Tuning a nanobody against a Priestia megaterium phosphotransferase

The starting design was a 114-residue nanobody that sat across helices and neighboring loops of its target, a phosphotransferase family protein from Priestia megaterium. It used all three of its binding loops, the CDRs, along with part of its framework. Every structure and binding outcome here was predicted by computation, and none was measured in an experiment.

Target sequence: MGRLLAGIHDAKCPEQLVSEHPWIHRTLQEAQYNLTHYQVDGNQQLLKQLQKQNMICRKEVLIHGDYTIDNVLVHDGRITAVIDWSGGTCGDARYDMALAVRFEGGIFTGKERAAFFKGYGKQISQHEFCYFAEGLYEFF

Starting nanobody: DVQLQESGGGLVQAGGSLRLSCAASGSIDSYIMVGWWRQAPGKEREFVARIFLGPYIKLADSVKGRFTISIDSAENTLALQMNRLKPEDTAVYYCFAVDDDLYWGQGTQVTVSS

Predicted complex (target, then binder):
């Protein structure tokens, strides 16, 4: 999964998907909309806390937007497809990375997660993982 | 550089209660996440409970309704109240805290006899 995601993030992001507002800010607005109009796992207090975190905006790349093991098809131990691109946009690579290693417990550990980051070629911090995988994701 | 020290473990009969405490060397309110994992003999470490960004609490399904997690800001400690304990709750309980890095305590043994 990691090497494939690095390839996706190396692709040039189409101009049609570029926004003048940073992805983090746009996604926080979408989180507020979802909280108001749908059942989500997050709540208003969590969203306010995420807004206060001052997460540094990074260079935006083409992201999948829901890069979980459920959206990766495997045959004979090899990845054959990546599905459910409905959330694809120009955005923060750390969101895809956090979702790729998201499991139980609010932190990332284990050999499978280390292998993901080795294949990807970069790592995220535990704080970044918590922000995206345990915080922001709770609204989508 | 962050030091976490668990206390409150021990031996208890099934149905009993224990309260674990985790003392932090820095301000416990400054971490994005604090919580508890546990490791039973012969098993991998597993999630128990955590507090994220102050008030956002999550517990493992196996402990919901029996365990409560809280912060005591005055004592600068994280607490885990464990009620209606079962033999399956027998484990070493580890406190953790997150800023840019992940920090673990040394663990405290909880043993629940039938």
């Amino acid at each position: 999964m990691g090497r494939l995601l690095a390839g996706i993030h190396d692709a040039k992001c189409p101009e049609q998907l570029v926004s003048e507002h940073p992805w983090i800010h746009r996604t926080l607005q979408e989180a507020q909309y979802n909280l108001t109009h749908y059942q989500v796992d997050g709540n208003q207090q969590l969203l306010k806390q995420l807004q206060k975190q001052n997460m540094i905006c990074r260079k935006e790349v083409l992201i999948h937007g829901d890069y979980t093991i459920d959206n990766v098809l495997v045959h004979d131990g090899r990845i054959t497809a990546v599905i459910d691109w409905s959330g694809g946009t120009c955005g923060d690579a750390r969101y895809d990375m956090a979702l790729a290693v998201r499991f139980e417990g609010g932190i990332f550990t284990g050999k499978e997660r280390a292998a993901f980051f080795k294949g990807y070629g970069k790592q995220i911090s535990q704080h970044e993982f918590c922000y995206f995988a345990e915080g922001l994701y709770e609204f989508f | 550089d962050v030091q976490l020290q668990e206390s409150g473990g021990g031996l208890v009969q099934a149905g009993g209660s224990l309260r674990l405490s985790c003392a932090a060397s820095g301000s416990i309110d400054s971490y994005i996440m604090v919580g508890w994992w546990r490791q039973a003999p012969g098993k991998e470490r597993e999630f128990v409970a955590r507090i994220f960004l102050g008030p956002y609490i999550k517990l493992a399904d196996s402990v919901k309704g029996r365990f409560t997690i809280s912060i005591d800001s005055a004592e600068n400690t994280l607490a885990l109240q464990m009620n209606r304990l079962k033999p399956e709750d027998t484990a070493v309980y580890y406190c953790f805290a997150v800023d840019d890095d992940l920090y673990w305590g040394q663990g405290t043994q909880v043993t629940v006899s039938s």

Residues are numbered sequentially along each chain, without an antibody numbering scheme. In CDR1, Ile32 and Met33 met the target helix around Cys130. In CDR2, Arg50 formed a salt bridge with target Glu134, while Phe52, Leu53, Pro55 and Tyr56 lay along the stretch around target Leu46. CDR3 reached target Gln126 and His127, and the framework's Trp37, Phe47 and Trp104 covered the target loop from Gly105 to Ile107.

The first mutant changed Tyr56 to His and was predicted to leave binding about the same. Tyrosine had hydrogen bonded to target Glu138 and the backbone of Asp41, while touching Asn43 and Leu46. Histidine instead lay against target Gln45 and Leu46 and bonded to the Leu46 backbone, perhaps an even trade. Tyr56 stayed.

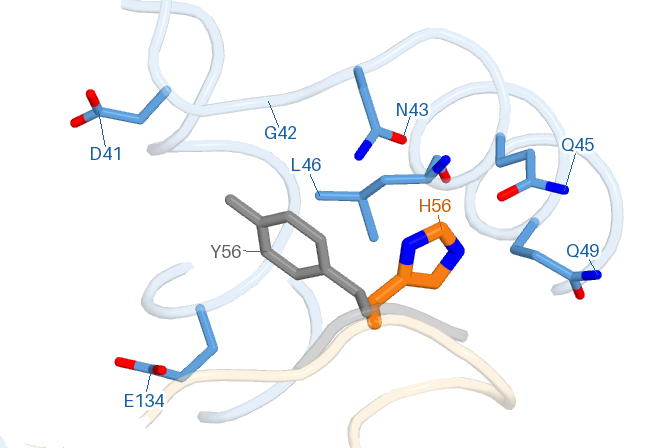
Tyr56 to His, with the old side chain in gray, the new one in orange, and target residues including Asp41, Gln45 and Leu46 in blue. In every panel, a dashed line is a polar contact in that particular model; the discussion ignores those that don't recur across predictions.

Phe52 to Leu, together with Asp100 to Gln, was predicted to strengthen binding. Leucine kept the ring's contacts with target Leu46 and Glu134 but gave up Cys130 and Gly135. Where the aspartate had only grazed the target, glutamine hydrogen bonded to Ser125 and paired its backbone with that of Gln126. The binder's Ile32 also gained target Tyr131, and its Val98 gained Cys130. Either substitution could have been responsible, and both were carried forward.

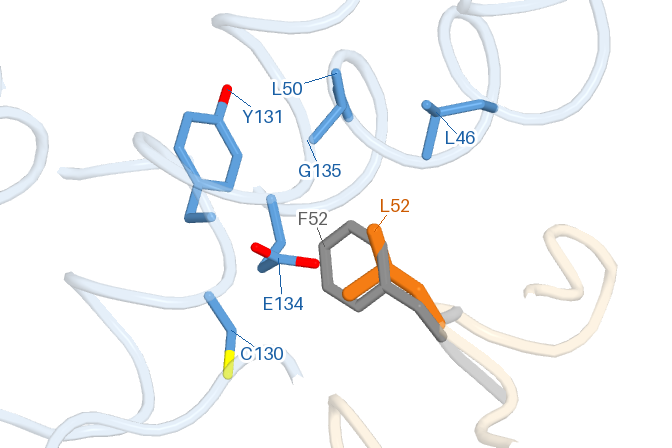
Phe52 to Leu, with target residues including Leu46, Cys130, Glu134 and Gly135.

The calculation strongly disfavored Ile32 to Tyr combined with Met33 to Val. In the best design so far, Ile32 touched target His127, Cys130 and Tyr131, and Met33 touched Gly106 and Cys130. The mutant could not be placed reliably on the target, leaving no new contacts to interpret, and it was dropped.

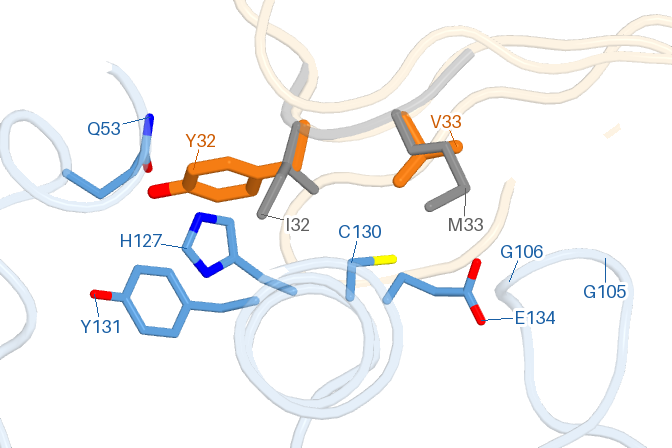
Ile32 to Tyr and Met33 to Val, laid onto the earlier design's pose near target Gly106, His127, Cys130 and Tyr131.

Changing Asp99 to Glu was predicted to boost binding. Position 99 lost its backbone hydrogen bond with target His127 and hardly reached that residue afterward. However, the binder's Gln100 gained a backbone bond to His127 and settled against it. Since the charge was unchanged, the benefit may have come from a shift in how CDR3 lay. Glu99 joined the best design so far.

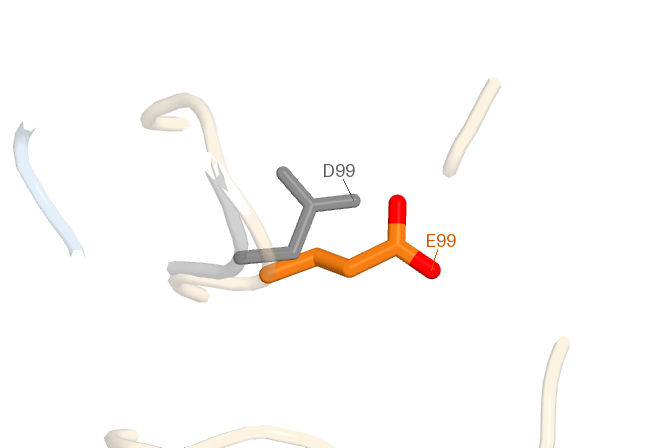
Asp99 to Glu, with no target residue near enough to be drawn.

Lys58 to Val with Val98 to Leu was predicted to weaken binding greatly. Lysine had formed a salt bridge with target Glu138 while sitting near the positive Arg102, and Val98 had rested against target Gln126 and Cys130. No trustworthy arrangement emerged for the mutant, and this pair alone could not show which substitution did the harm. Neither was kept.

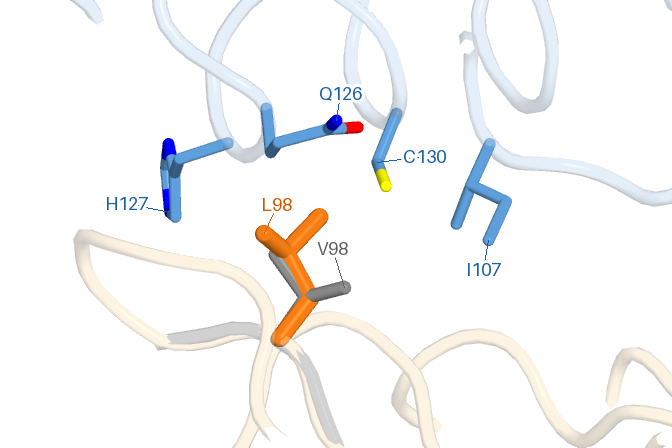
Val98 to Leu, laid onto the earlier design's pose beside target Ile107, Gln126, His127 and Cys130.

Ile57 to Thr made no appreciable difference to predicted binding. Neither side chain held a lasting contact with the target, which probably explains the indifference, although the binder's Phe47 picked up target Glu104. The design kept Ile57.

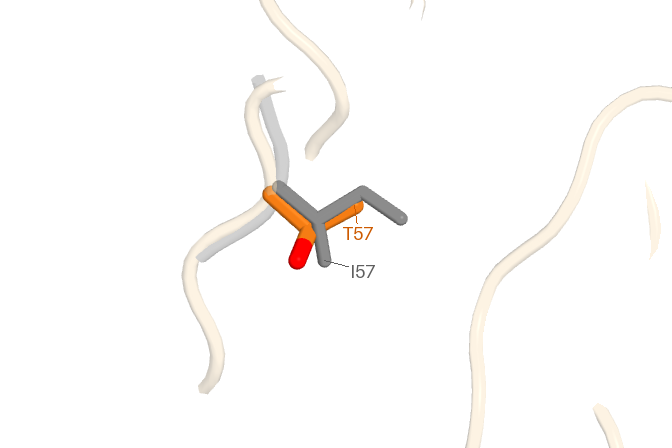
Ile57 to Thr, with no target residue within drawing distance.

A mutant carrying Val98 to Trp and Leu102 to Ser was heavily disfavored by the calculation. Valine had touched target Gln126 and Cys130, and leucine Ile107 and Gln126, but the mutant's position was too uncertain to read. The bulky tryptophan may have crowded the helix, or the small polar serine may have cost useful packing. Both were discarded.

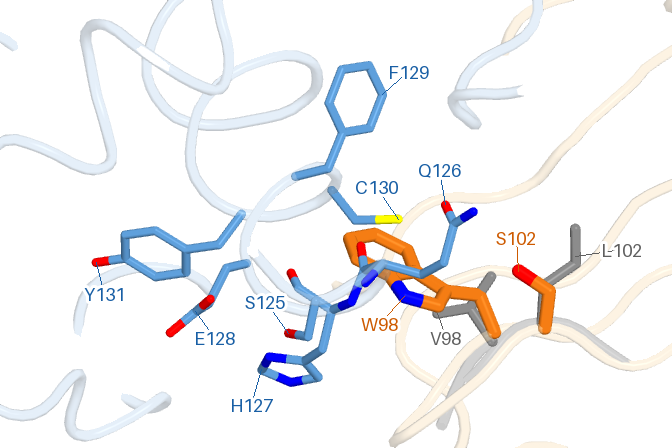
Val98 to Trp and Leu102 to Ser, laid onto the earlier design's pose along target Ser125 through Tyr131.

Pairing Ile32 to Lys with Leu53 to Trp was predicted to diminish binding sharply. Lysine retained target His127 but lost Cys130 and Tyr131, and the binder's Gln100 lost its hold on His127. Tryptophan kept leucine's contacts with target Leu46, Gln49, Leu50 and Gln53 and added Tyr131. A charge in place of a hydrophobic side chain is one plausible cost, though the larger ring could also have contributed. The pair was set aside.

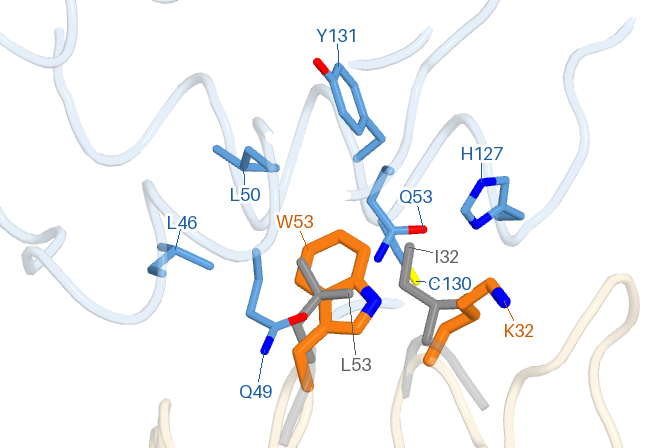
Leu53 to Trp and Ile32 to Lys, with target residues including Leu50, Gln53, His127 and Tyr131.

Tyr56 to His, this time with Gln100 to Asn, was neither favored nor disfavored. Histidine touched only target Leu46, giving up tyrosine's hydrogen bonds to Asp41 and Glu138. Asparagine kept the backbone bond to target His127 but not the one to Gln126. The contacts do not explain why these losses cost so little. The best design so far was unchanged.

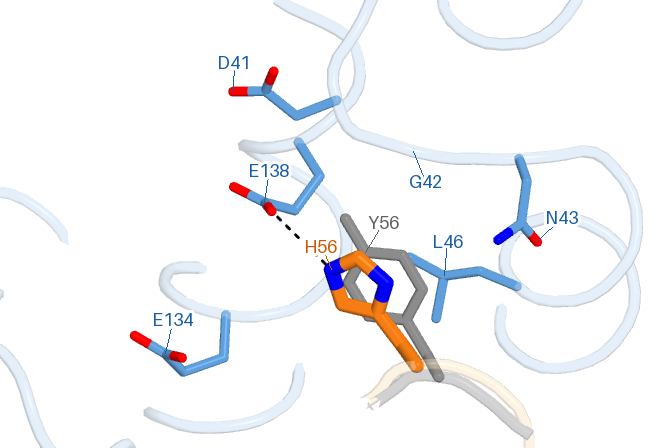
Tyr56 to His, with target residues including Asp41, Asn43, Leu46 and Glu138.

Arg50 to Ser was predicted to weaken binding. The long, positive arginine had paired with target Glu134, whereas the short, neutral serine found no stable partner. The binder's Gln100 also stopped resting against target His127. Loss of the salt bridge was the likeliest cause, and Arg50 remained.

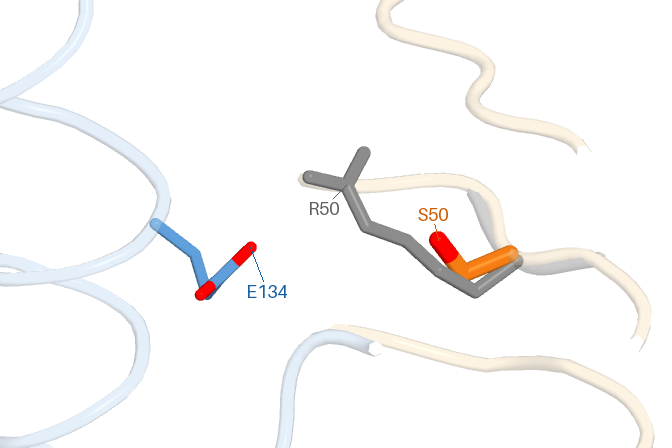
Arg50 to Ser beside target Glu134.

The calculation disfavored Ile32 to Phe. The ring kept target His127, Cys130 and Tyr131 and even reached Gln53. Elsewhere, though, the binder's Met33 lost target Glu134, and its Gln100 lost the backbone bonds to Gln126 and His127. Extra bulk seems to have bought a local contact at the expense of the surrounding fit, and isoleucine was retained.

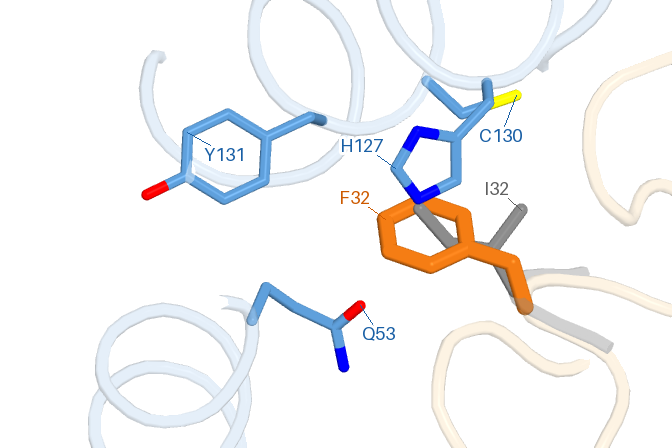
Ile32 to Phe among target Gln53, His127, Cys130 and Tyr131.

Met33 to Tyr plus Asp101 to Glu was predicted to diminish binding severely. Methionine had lain among target Gly106, Cys130 and Glu134, while Asp101 only brushed Gln126. The mutant had no dependable placement and was not kept. A rigid ring may fit poorly where a flexible chain had been, but the two substitutions were not tested apart.

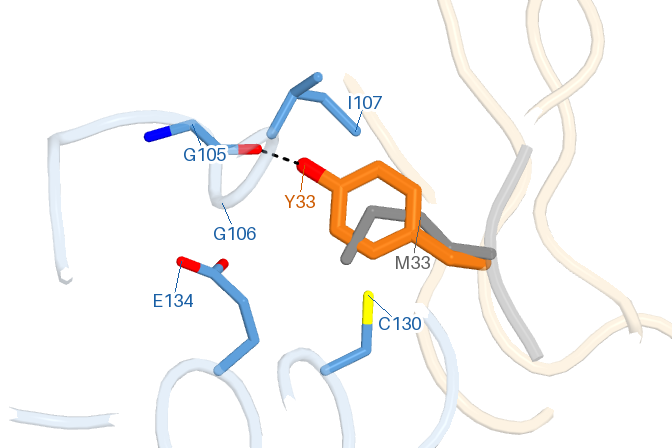
Met33 to Tyr, with target residues including Gly106, Cys130 and Glu134.

With Phe96 to Met and Leu102 to Ala, predicted binding held roughly steady. Both positions lost target Ile107, alanine scarcely reached Gln126, and the binder's Gln100 no longer leaned on target His127. These contacts therefore appeared to be dispensable, but the mutant offered no gain and was not adopted.

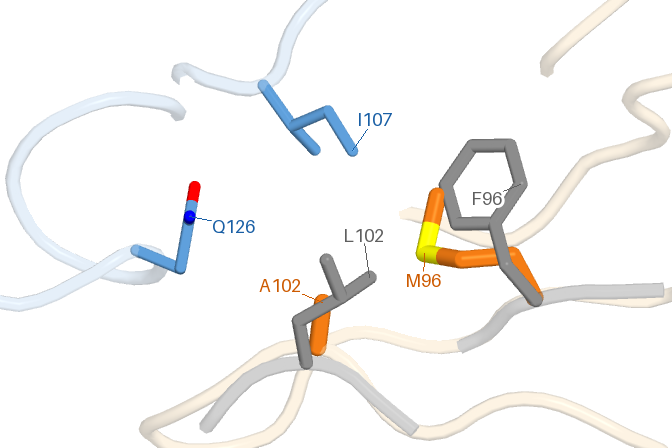
Leu102 to Ala and Phe96 to Met near target Ile107 and Gln126.

Val98 to Leu on its own was predicted to weaken binding greatly. Valine had fitted against target Gln126 and Cys130, and with leucine the nanobody could no longer be positioned with confidence. This substitution was thus enough to account for the earlier result alongside Lys58 to Val. Together with the tryptophan mutant, it suggested a site with little room beyond valine, which stayed.

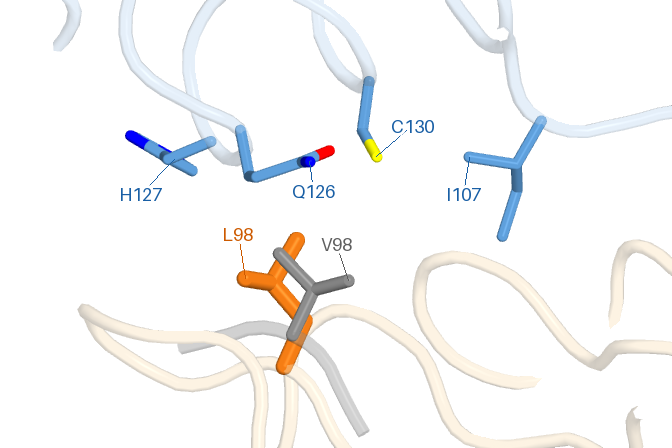
Val98 to Leu beside target Ile107, Gln126, His127 and Cys130.

Changing Ile32 to Val was predicted to diminish binding. One carbon shorter, valine still touched target His127 and Cys130 but missed Tyr131. A new hydrogen bond from the binder's Gln100 to target His127 apparently did not compensate. With both a smaller and a larger side chain disfavored, isoleucine looked well matched to the space and was kept.

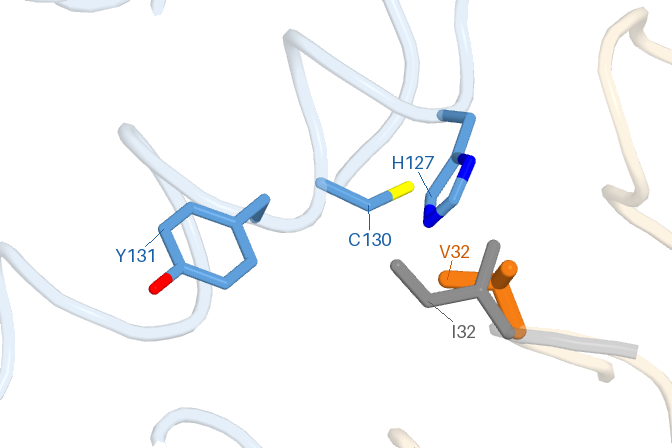
Ile32 to Val with target His127, Cys130 and Tyr131.

The calculation favored Pro55 to Val combined with Gln100 to Asn. Valine kept proline's contact with target Gln45 and added Gln49, a helical turn away. Asparagine held the backbone bond to target His127, though it lost glutamine's packing there and the bond to Gln126, while the binder's Val98 gained His127. Asn100 had earlier appeared in a neutral pair, which hints at a role for Val55 without isolating it. Both entered the best design so far.

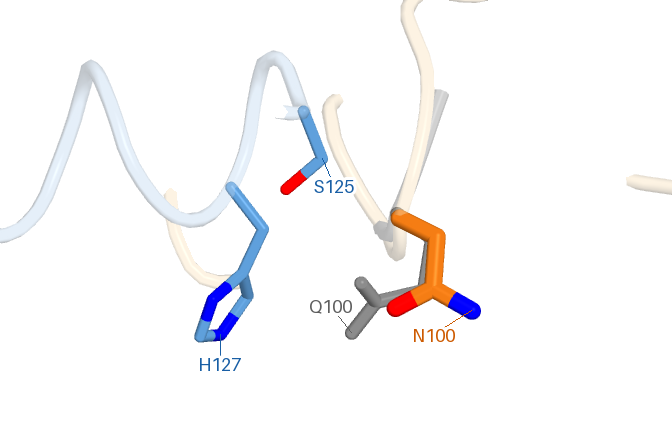
Gln100 to Asn near target Ser125 and His127.

Ile32 to Leu with Leu102 to Arg was predicted to weaken binding by a wide margin. Leucine at 32 lost target Tyr131, while the new arginine still touched target Ile107 and Gln126. The binder's Met33, Leu52 and Val98 lost target Gly106, Cys130 and His127, respectively. Either the altered branching or the added charge could have loosened the interface, and neither was carried forward.

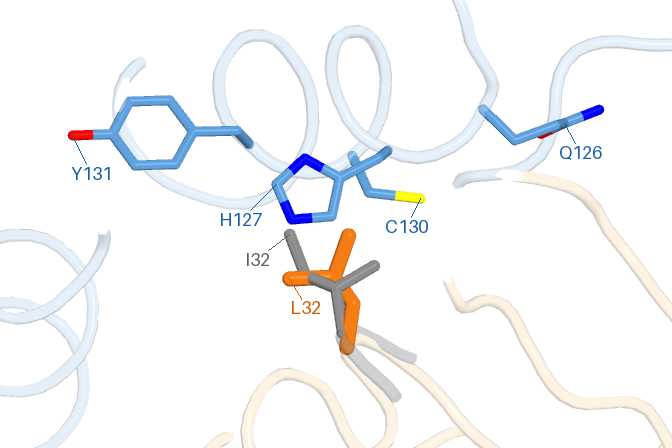
Ile32 to Leu with target Gln126, His127, Cys130 and Tyr131.

Lys58 to Gly left predicted binding essentially unchanged. Removing the side chain ended both the salt bridge with target Glu138 and the close approach to target Arg102, so a lost attraction and a relieved repulsion may have canceled. Lys58 stayed.

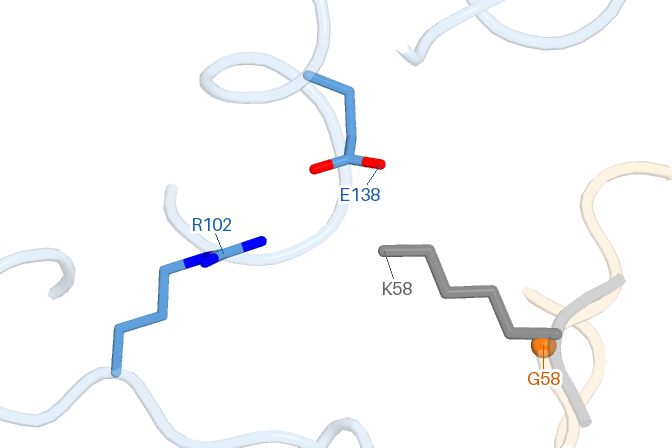
Lys58 to Gly with target Arg102 and Glu138.

The best design overall was the one produced by Pro55 to Val and Gln100 to Asn. It differed from the start by Phe52 to Leu, Pro55 to Val, Asp99 to Glu and Asp100 to Asn. The calculation favored it far above the starting design and placed it on the target with confidence.

Final nanobody: DVQLQESGGGLVQAGGSLRLSCAASGSIDSYIMVGWWRQAPGKEREFVARILLGVYIKLADSVKGRFTISIDSAENTLALQMNRLKPEDTAVYYCFAVENDLYWGQGTQVTVSS

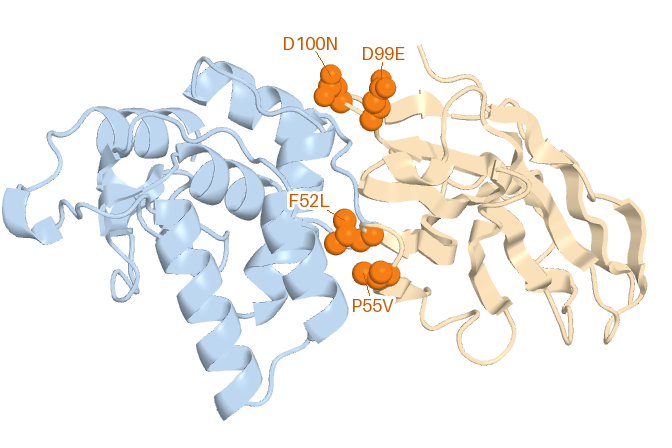
The whole final complex, with the target in pale blue, the binder in pale orange and the side chains that differ from the start as orange spheres.

Against this target, the predictions favored closely fitted hydrophobic side chains on the helix bearing His127, Cys130 and Tyr131. That meant isoleucine at binder position 32, valine at 98 and probably methionine at 33, with arginine at 50 to pair with target Glu134. They also favored Glu99 in a CDR3 whose backbone bonded to target His127 through Gln or Asn at 100. The aliphatic Leu52 and Val55 suited the face toward target Gln45, Leu46 and Gln49, although each arrived with a second substitution. Binder positions 56, 57 and 58 tolerated the changes that left the other key positions intact, and 96 and 102 accepted methionine and alanine together.

The changes to avoid, by these predictions, were enlarging Val98, making Ile32 larger or smaller, and removing the Arg50 salt bridge. Every mutant that introduced an aromatic ring at binder position 32, 33, 53 or 98 was also disfavored, most of them with a second substitution present, which suggests that this surface rewards exact fit more than added bulk.